Designing a minibinder against an Amycolatopsis tail assembly chaperone

The target was a tail assembly chaperone from an unclassified Amycolatopsis, possibly just one domain of it. The site was a mostly helical surface with both nonpolar and charged side chains.

Target sequence: MAVKTFKVAARRAGSSKKKADVPFKLTGDSTIYHINGETSGDALAVLSAEFAQAEDAKDNVKLTSAFLEMLQAMFTEDTYRALTAKIRTGKLAIDELTPVIEWAVEELSGRPTTSQSA

Starting binder, 87 residues: SLSEEERRKEARQILLFVAWMVLILYLLFLEAVEGGNKAKARFLARLAEKMYDGYEERFEEVEEPDERERRRRRRLKSMLEEARRLA

All structures and binding outcomes here were computed, and none came from an experiment. Each round made replacements in the baseline, the best binder up to that point, and was compared with it.

The first round tried Glu31Asn in the binder's first helix, where the glutamate lay against target Ser109. The replacement was predicted to be neutral. Asparagine kept that contact, which suggested that it did not require a negative charge.

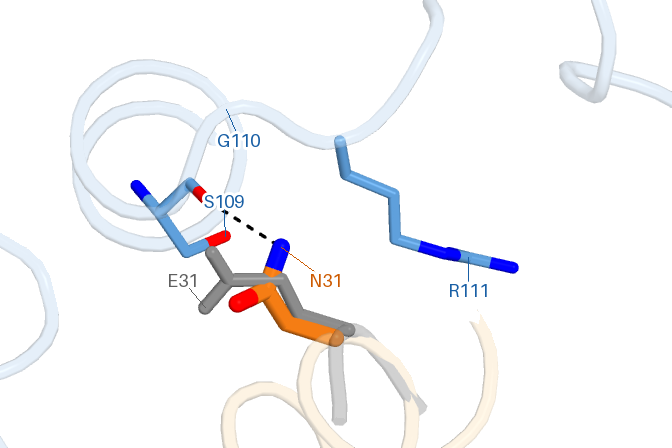
Glu31Asn near target Ser109, with the old side chain gray, the new one orange and target residues blue. The close-ups each come from a single predicted structure, whose polar contacts are dashed; the discussion ignores those that don't recur across predictions.

Next came Glu57Pro in the second helix, where the glutamate formed a salt bridge with Lys58 on a target loop. Computed binding went down. Proline made no lasting target contact. The lost charge pair may have mattered, as may the strain proline puts on a helix.

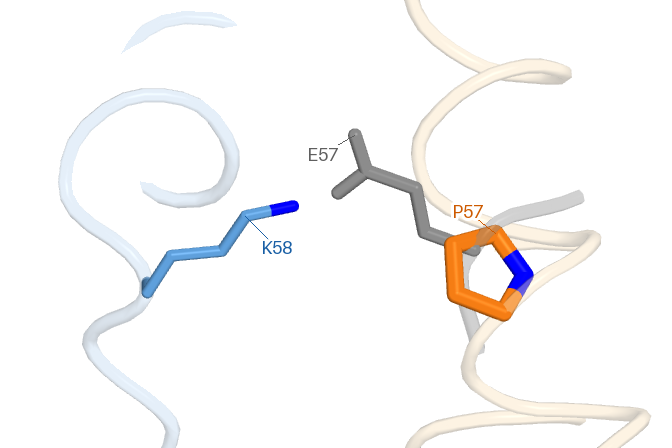
Glu57Pro beside target Lys58.

Round three combined Ile24Thr/Glu34Ile in the first helix. Ile24 sat against target Met70, Ile101 and Val105, while Glu34 had no consistent partner. Predicted binding was about the same. Threonine kept only Val105, Ile34 remained unengaged, and binder Ile14 picked up target Leu63. A small, uncharged residue seemed tolerable at 24, at least in this pairing.

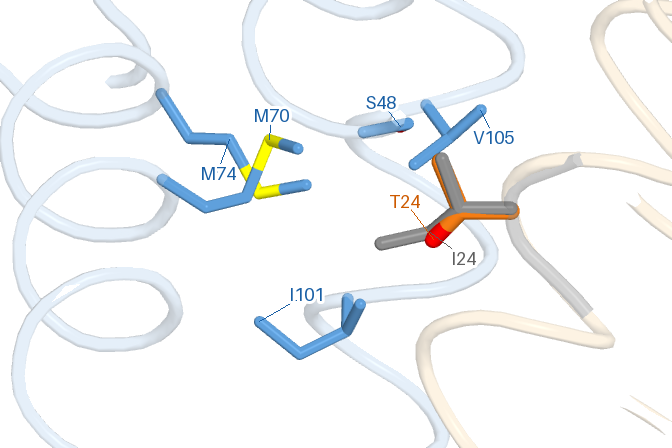
Ile24Thr with target Met70, Ile101 and Val105.

In Leu25Trp/Leu47Pro, the first leucine had touched target Ser48 and the second, on the second helix, target Ala49. The result was a large predicted loss. Tryptophan reached both Ser48 and Ala49, while proline held no contact. A disrupted helix or crowding by the large ring could have been responsible.

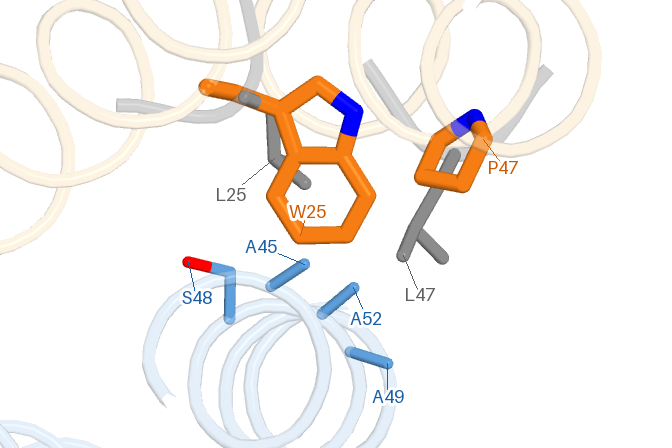
Leu25Trp/Leu47Pro near target Ser48 and Ala49.

Round five tested Met21Ile/Leu23Lys in the first helix. Met21 contacted target Ser48, Phe51 and Met70, and Leu23 rested on target Glu102. Computed binding hardly moved. Isoleucine lost Met70, lysine added a salt bridge to Glu102, and binder Ile14 gained target Leu63. These changes may have offset one another, or each may have mattered little.

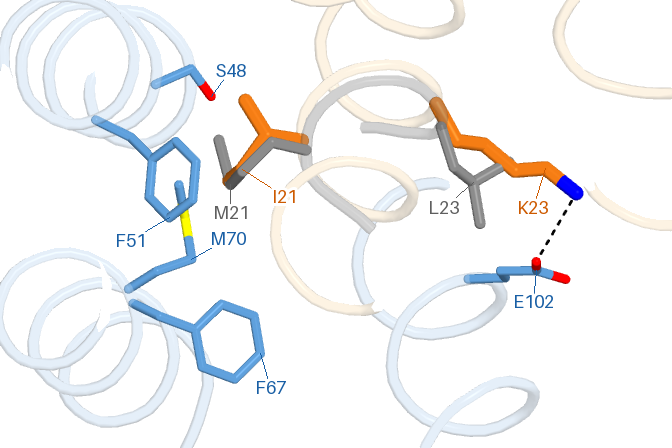
Met21Ile/Leu23Lys with target Phe51, Met70 and Glu102.

Leu28Tyr replaced a first-helix leucine nestled against target Gly41, Leu44 and Ala45. It was expected to reduce affinity sharply. Tyrosine lost Ala45, binder Glu31 left target Ser109, and the salt bridge from binder Lys40 to target Asp42 disappeared. The ring was probably too bulky to sit so close to the target helix without displacing its neighbors.

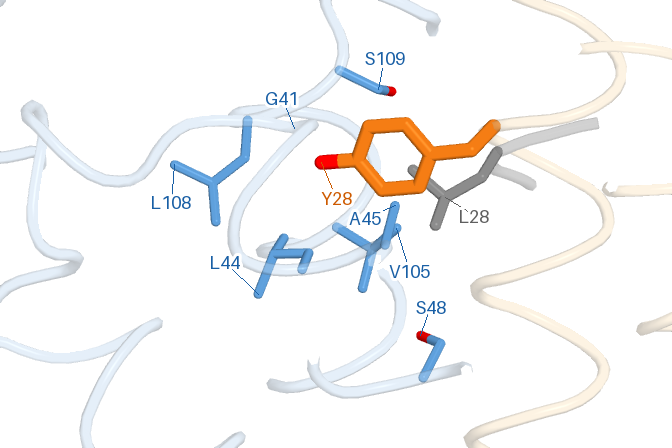
Leu28Tyr against target Gly41, Leu44 and Ala45.

The seventh round paired Glu34Arg/Leu47Ala, replacing a glutamate with no regular target contact and the leucine on target Ala49. Predicted binding was stronger, and this became the baseline. Arginine only grazed target Pro112 and alanine had no stable partner, so direct contacts did not explain the gain. Removing a negative charge and adding a positive one might have suited the acidic site, but neither replacement was tested alone.

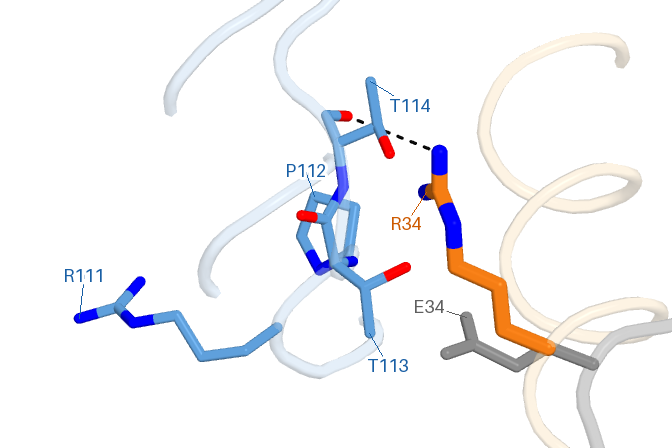
Glu34Arg near target Arg111 and Pro112.

Leu28Val/Glu31Arg followed. In the new baseline, Leu28 touched target Val105 as well as Gly41, Leu44 and Ala45, and Glu31 touched target Ser109 and Gly110. The pair was predicted to be deleterious. Arginine hydrogen-bonded to the Ser109 backbone, but valine held none of leucine's contacts. It was probably too short, although arginine could have shared the blame.

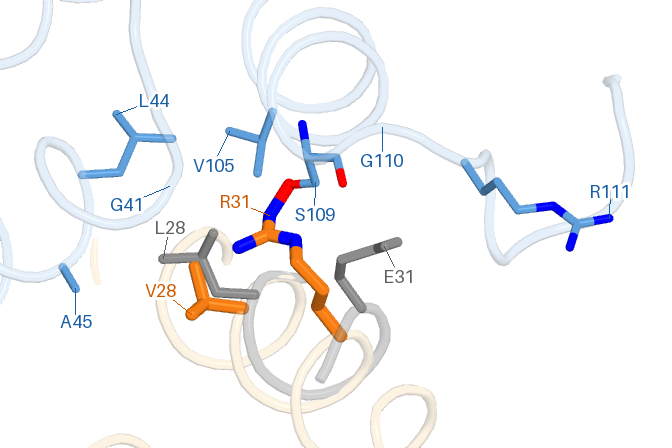
Leu28Val/Glu31Arg with target Leu44, Ala45, Val105 and Ser109.

Round nine made Val18Ser, at a first-helix valine that leaned on target Phe51. Predicted binding was weaker. Serine merely brushed target Phe51 and Glu55, while binder Leu28 lost target Val105 and binder Met51 lost target Glu55. In this baseline, the smaller polar residue seemed to loosen the packing.

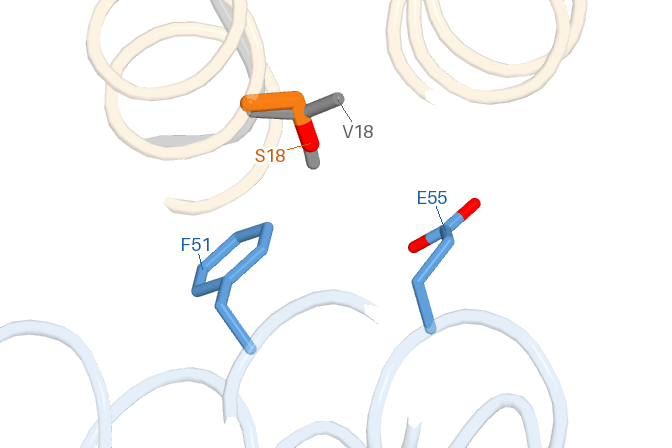
Val18Ser beside target Phe51 and Glu55.

Leu28Ile/Glu31Arg returned to the leucine among target Gly41, Leu44, Ala45 and Val105 and the glutamate on target Ser109 and Gly110. Computed binding fell. Arginine kept both of glutamate's contacts, but isoleucine retained only Leu44 and Ala45. Branching next to the backbone may have fitted less well than leucine's shape, though arginine again clouded the comparison.

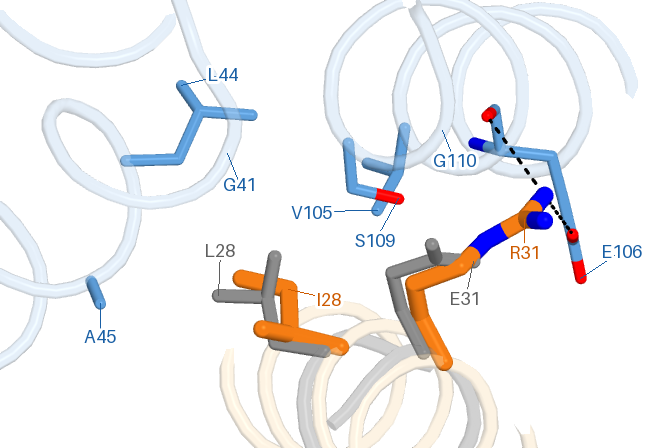
Leu28Ile/Glu31Arg with target Leu44, Ala45, Ser109 and Gly110.

Round eleven tried Trp20Phe in the first helix. Tryptophan lay among target Phe67, Ile94, Leu97, Thr98 and Ile101 and hydrogen-bonded to Thr98. The replacement was expected to enhance affinity and was carried forward. Phenylalanine touched only Phe67, Thr98 and Ile101, with no hydrogen bond, while binder Ile24 regained target Met70. The smaller ring may have let the helix settle better into this largely nonpolar patch.

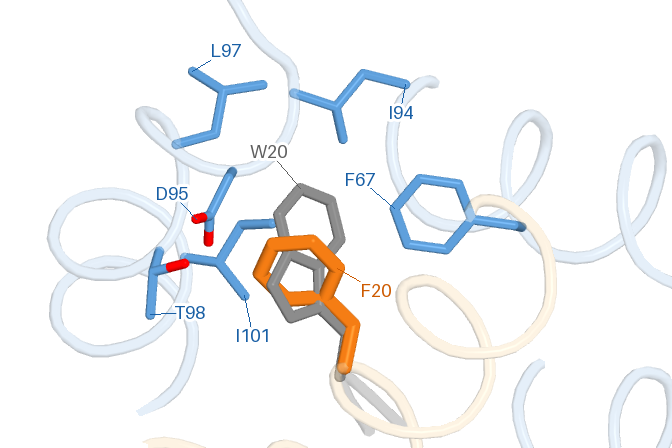
Trp20Phe with target Phe67, Ile94, Thr98 and Ile101.

Leu16Met/Ile24Glu also changed the first helix. Leu16 contacted target Ile94 and Asp95, and Ile24 now met target Met70, Met74, Ile101 and Val105. Predicted binding was much weaker. Methionine kept only Ile94, glutamate traded all its predecessor's partners for target Leu44, and the salt bridge from binder Lys40 to target Asp42 was lost. Placing a charge in a hydrophobic patch was the likeliest cause, though it was not isolated.

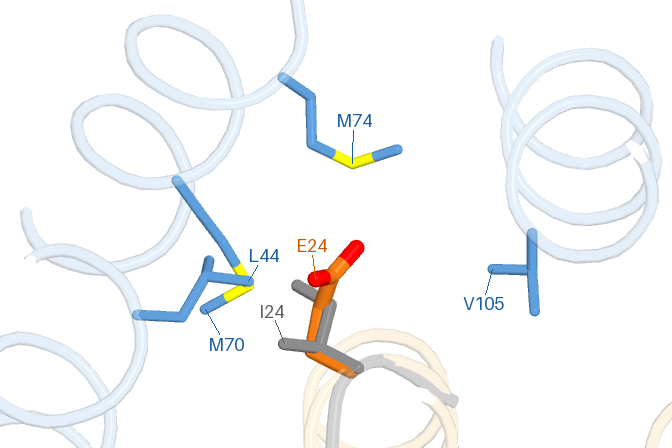
Ile24Glu with target Leu44, Met70, Met74 and Val105, the old binder laid onto the new pose.

In round thirteen, Phe20Tyr/Lys50Pro replaced the ring on target Phe67, Thr98 and Ile101 and a second-helix lysine paired with target Asp56. This gave a predicted loss. Tyrosine added hydrogen bonds to Thr98 and the backbone of target Ile94 and Asp95, while proline lost the salt bridge. Proline may have damaged the helix, or the new hydrogen bonds may not have repaid the cost of taking a hydroxyl out of water.

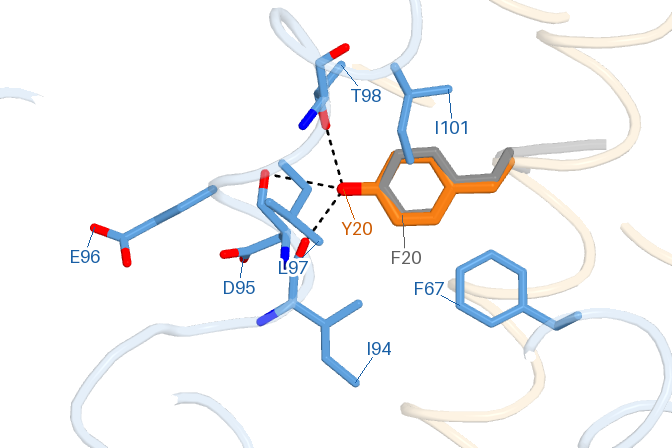
Phe20Tyr with target Phe67, Ile94, Asp95 and Thr98.

Phe17Tyr/Val18Ile altered two first-helix neighbors. Phe17 touched target Phe51, Thr64, Phe67 and Ile94, and Val18 shared Phe51. No clear change in affinity was predicted. Tyrosine kept all but Ile94, and isoleucine stayed on Phe51. Preserving an aromatic ring beside a branched nonpolar residue probably preserved most of the fit.

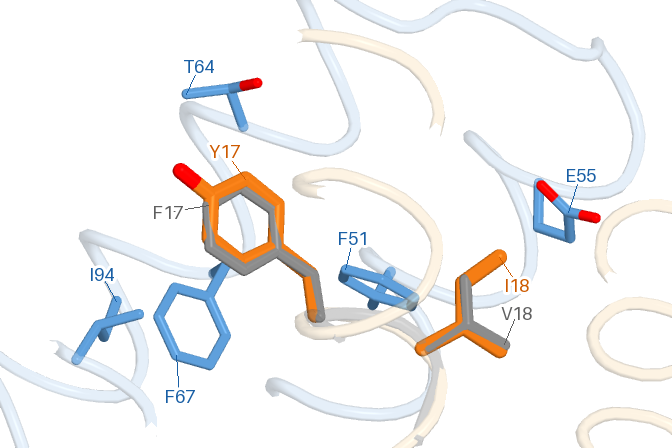
Phe17Tyr/Val18Ile with target Phe51, Thr64 and Phe67.

Round fifteen combined Phe17Leu/Ile24Arg, removing the ring between target Phe51 and Phe67 and the isoleucine on target Met70, Met74, Ile101 and Val105. Computed binding dropped steeply. The complex could not be modelled reliably, so new contacts were uncertain. A charge at 24 was again a plausible cause, as was losing the aromatic at 17.

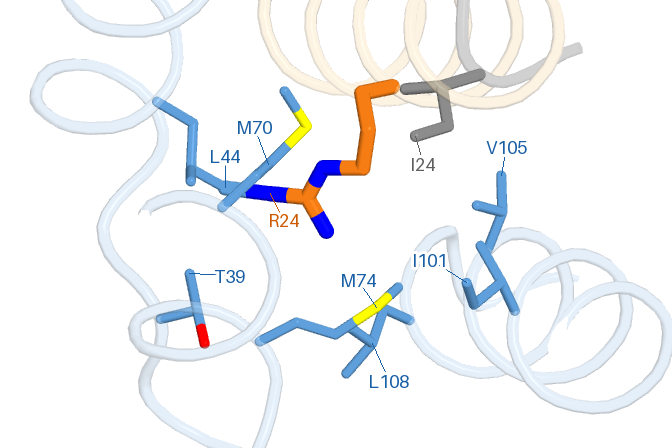
Ile24Arg near target Met70, Met74, Ile101 and Val105.

Glu31Leu/Glu57Tyr replaced the glutamate on target Ser109 and Gly110 and the one paired with target Lys58. Together they were predicted to be strongly deleterious. Leucine scarcely reached target Leu108, and tyrosine only skimmed Lys58. Binder Ile24, Leu27 and Leu28 also lost target Ile101, Glu102 and Val105, respectively. The missing salt bridge echoed round two, but leucine could also have unsettled the first helix.

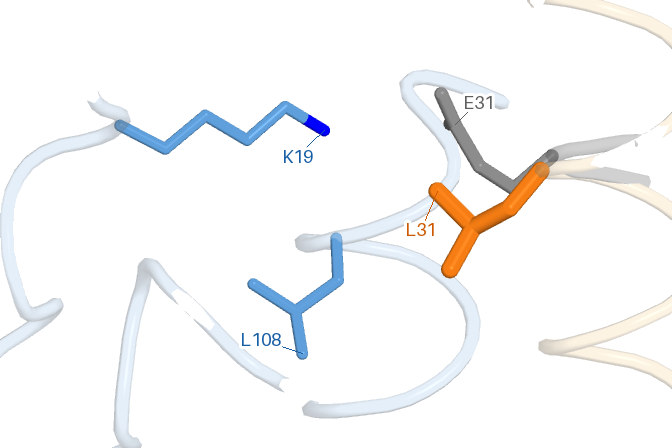
Glu31Leu near target Lys19 and Leu108, the old binder laid onto the new pose.

Round seventeen tested Val18Ser/Glu31Ala, at the valine on target Phe51 and the glutamate on target Ser109 and Gly110. Computed binding went up, and both replacements entered the baseline. Serine packed against Phe51, while alanine made only faint contact with Ser109. Binder Met21 gained target Phe67, and binder Glu10 gained target Asn60. Since Val18Ser alone had given a predicted loss, alanine may have supplied the benefit by shedding bulk and negative charge. However, the baseline had since acquired Phe20, which could have changed how serine fitted.

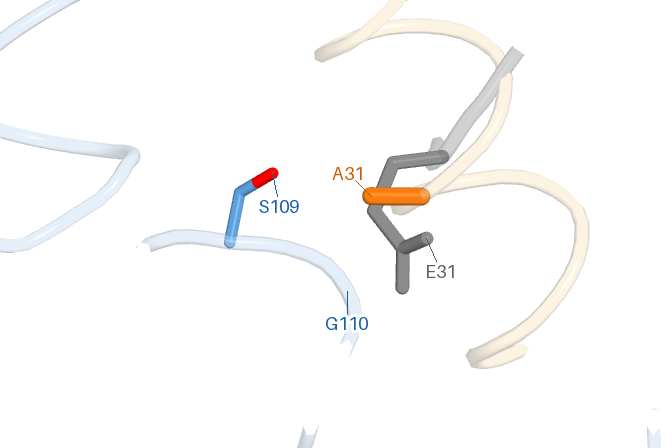
Glu31Ala beside target Ser109 and Gly110.

Leu28Tyr/Ala31Arg then replaced the leucine on target Gly41, Leu44, Ala45 and Val105 and the alanine just within reach of target Ser109. A large loss of affinity was predicted, and the binder shifted position. Tyrosine touched target Thr39 and Leu44 and hydrogen-bonded to the backbone of target Asn36. Arginine hydrogen-bonded to the backbone of target Gly37 but came close to the like charge of target Lys19. As in round six, tyrosine probably did not fit, and the new contacts seemed a poor substitute for the original packing.

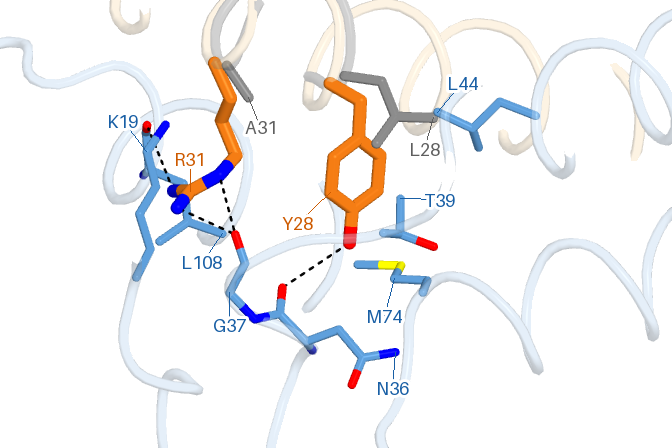
Leu28Tyr/Ala31Arg with target Lys19, Asn36, Gly37 and Leu44, the old binder laid onto the new pose.

The best design overall came from round seventeen and carried Val18Ser/Trp20Phe/Glu31Ala/Glu34Arg/Leu47Ala. Its predicted binding was far stronger than that of the starting binder, and its interface was modelled with confidence.

Final binder: SLSEEERRKEARQILLFSAFMVLILYLLFLAAVRGGNKAKARFLARAAEKMYDGYEERFEEVEEPDERERRRRRRLKSMLEEARRLA

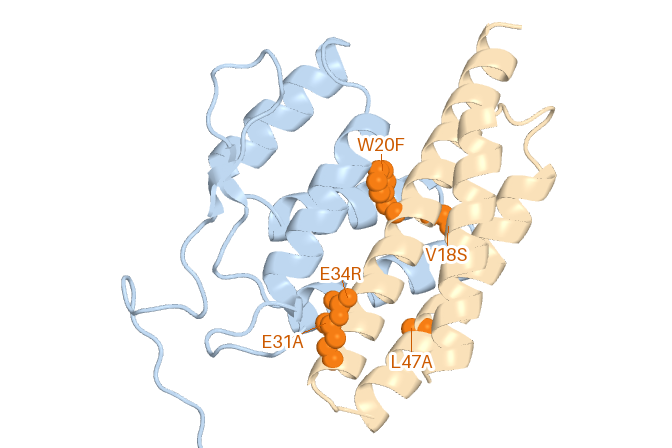
The final complex, with the target pale blue, the binder pale orange and side chains differing from the start as orange spheres.

For this target, the predictions favored a largely nonpolar face on the binder's first helix. That meant an aromatic at 17 between target Phe51 and Phe67, phenylalanine rather than tryptophan at 20, and an uncharged residue such as isoleucine at 24 against target Met70, Met74, Ile101 and Val105. Leucine suited position 28, beside target Gly41, Leu44 and Ala45, where every variant tried gave a predicted loss. Ser18 with Ala31, and Arg34 with Ala47, were favored as pairs.

Around that core, the best model kept salt bridges from binder Lys40, Lys50 and Glu57 to target Asp42, Asp56 and Lys58, respectively. Binder Arg58 paired with target Glu55, binder Arg68 and Arg72 with target Asp95, and binder Arg75 with target Glu102, though these were never varied. The predictions argued most directly against tyrosine at 28 and proline at 57. From combined replacements, they also cautioned against other prolines in the second helix, a charge at 24, arginine at 31 and giving up the salt bridge at 57.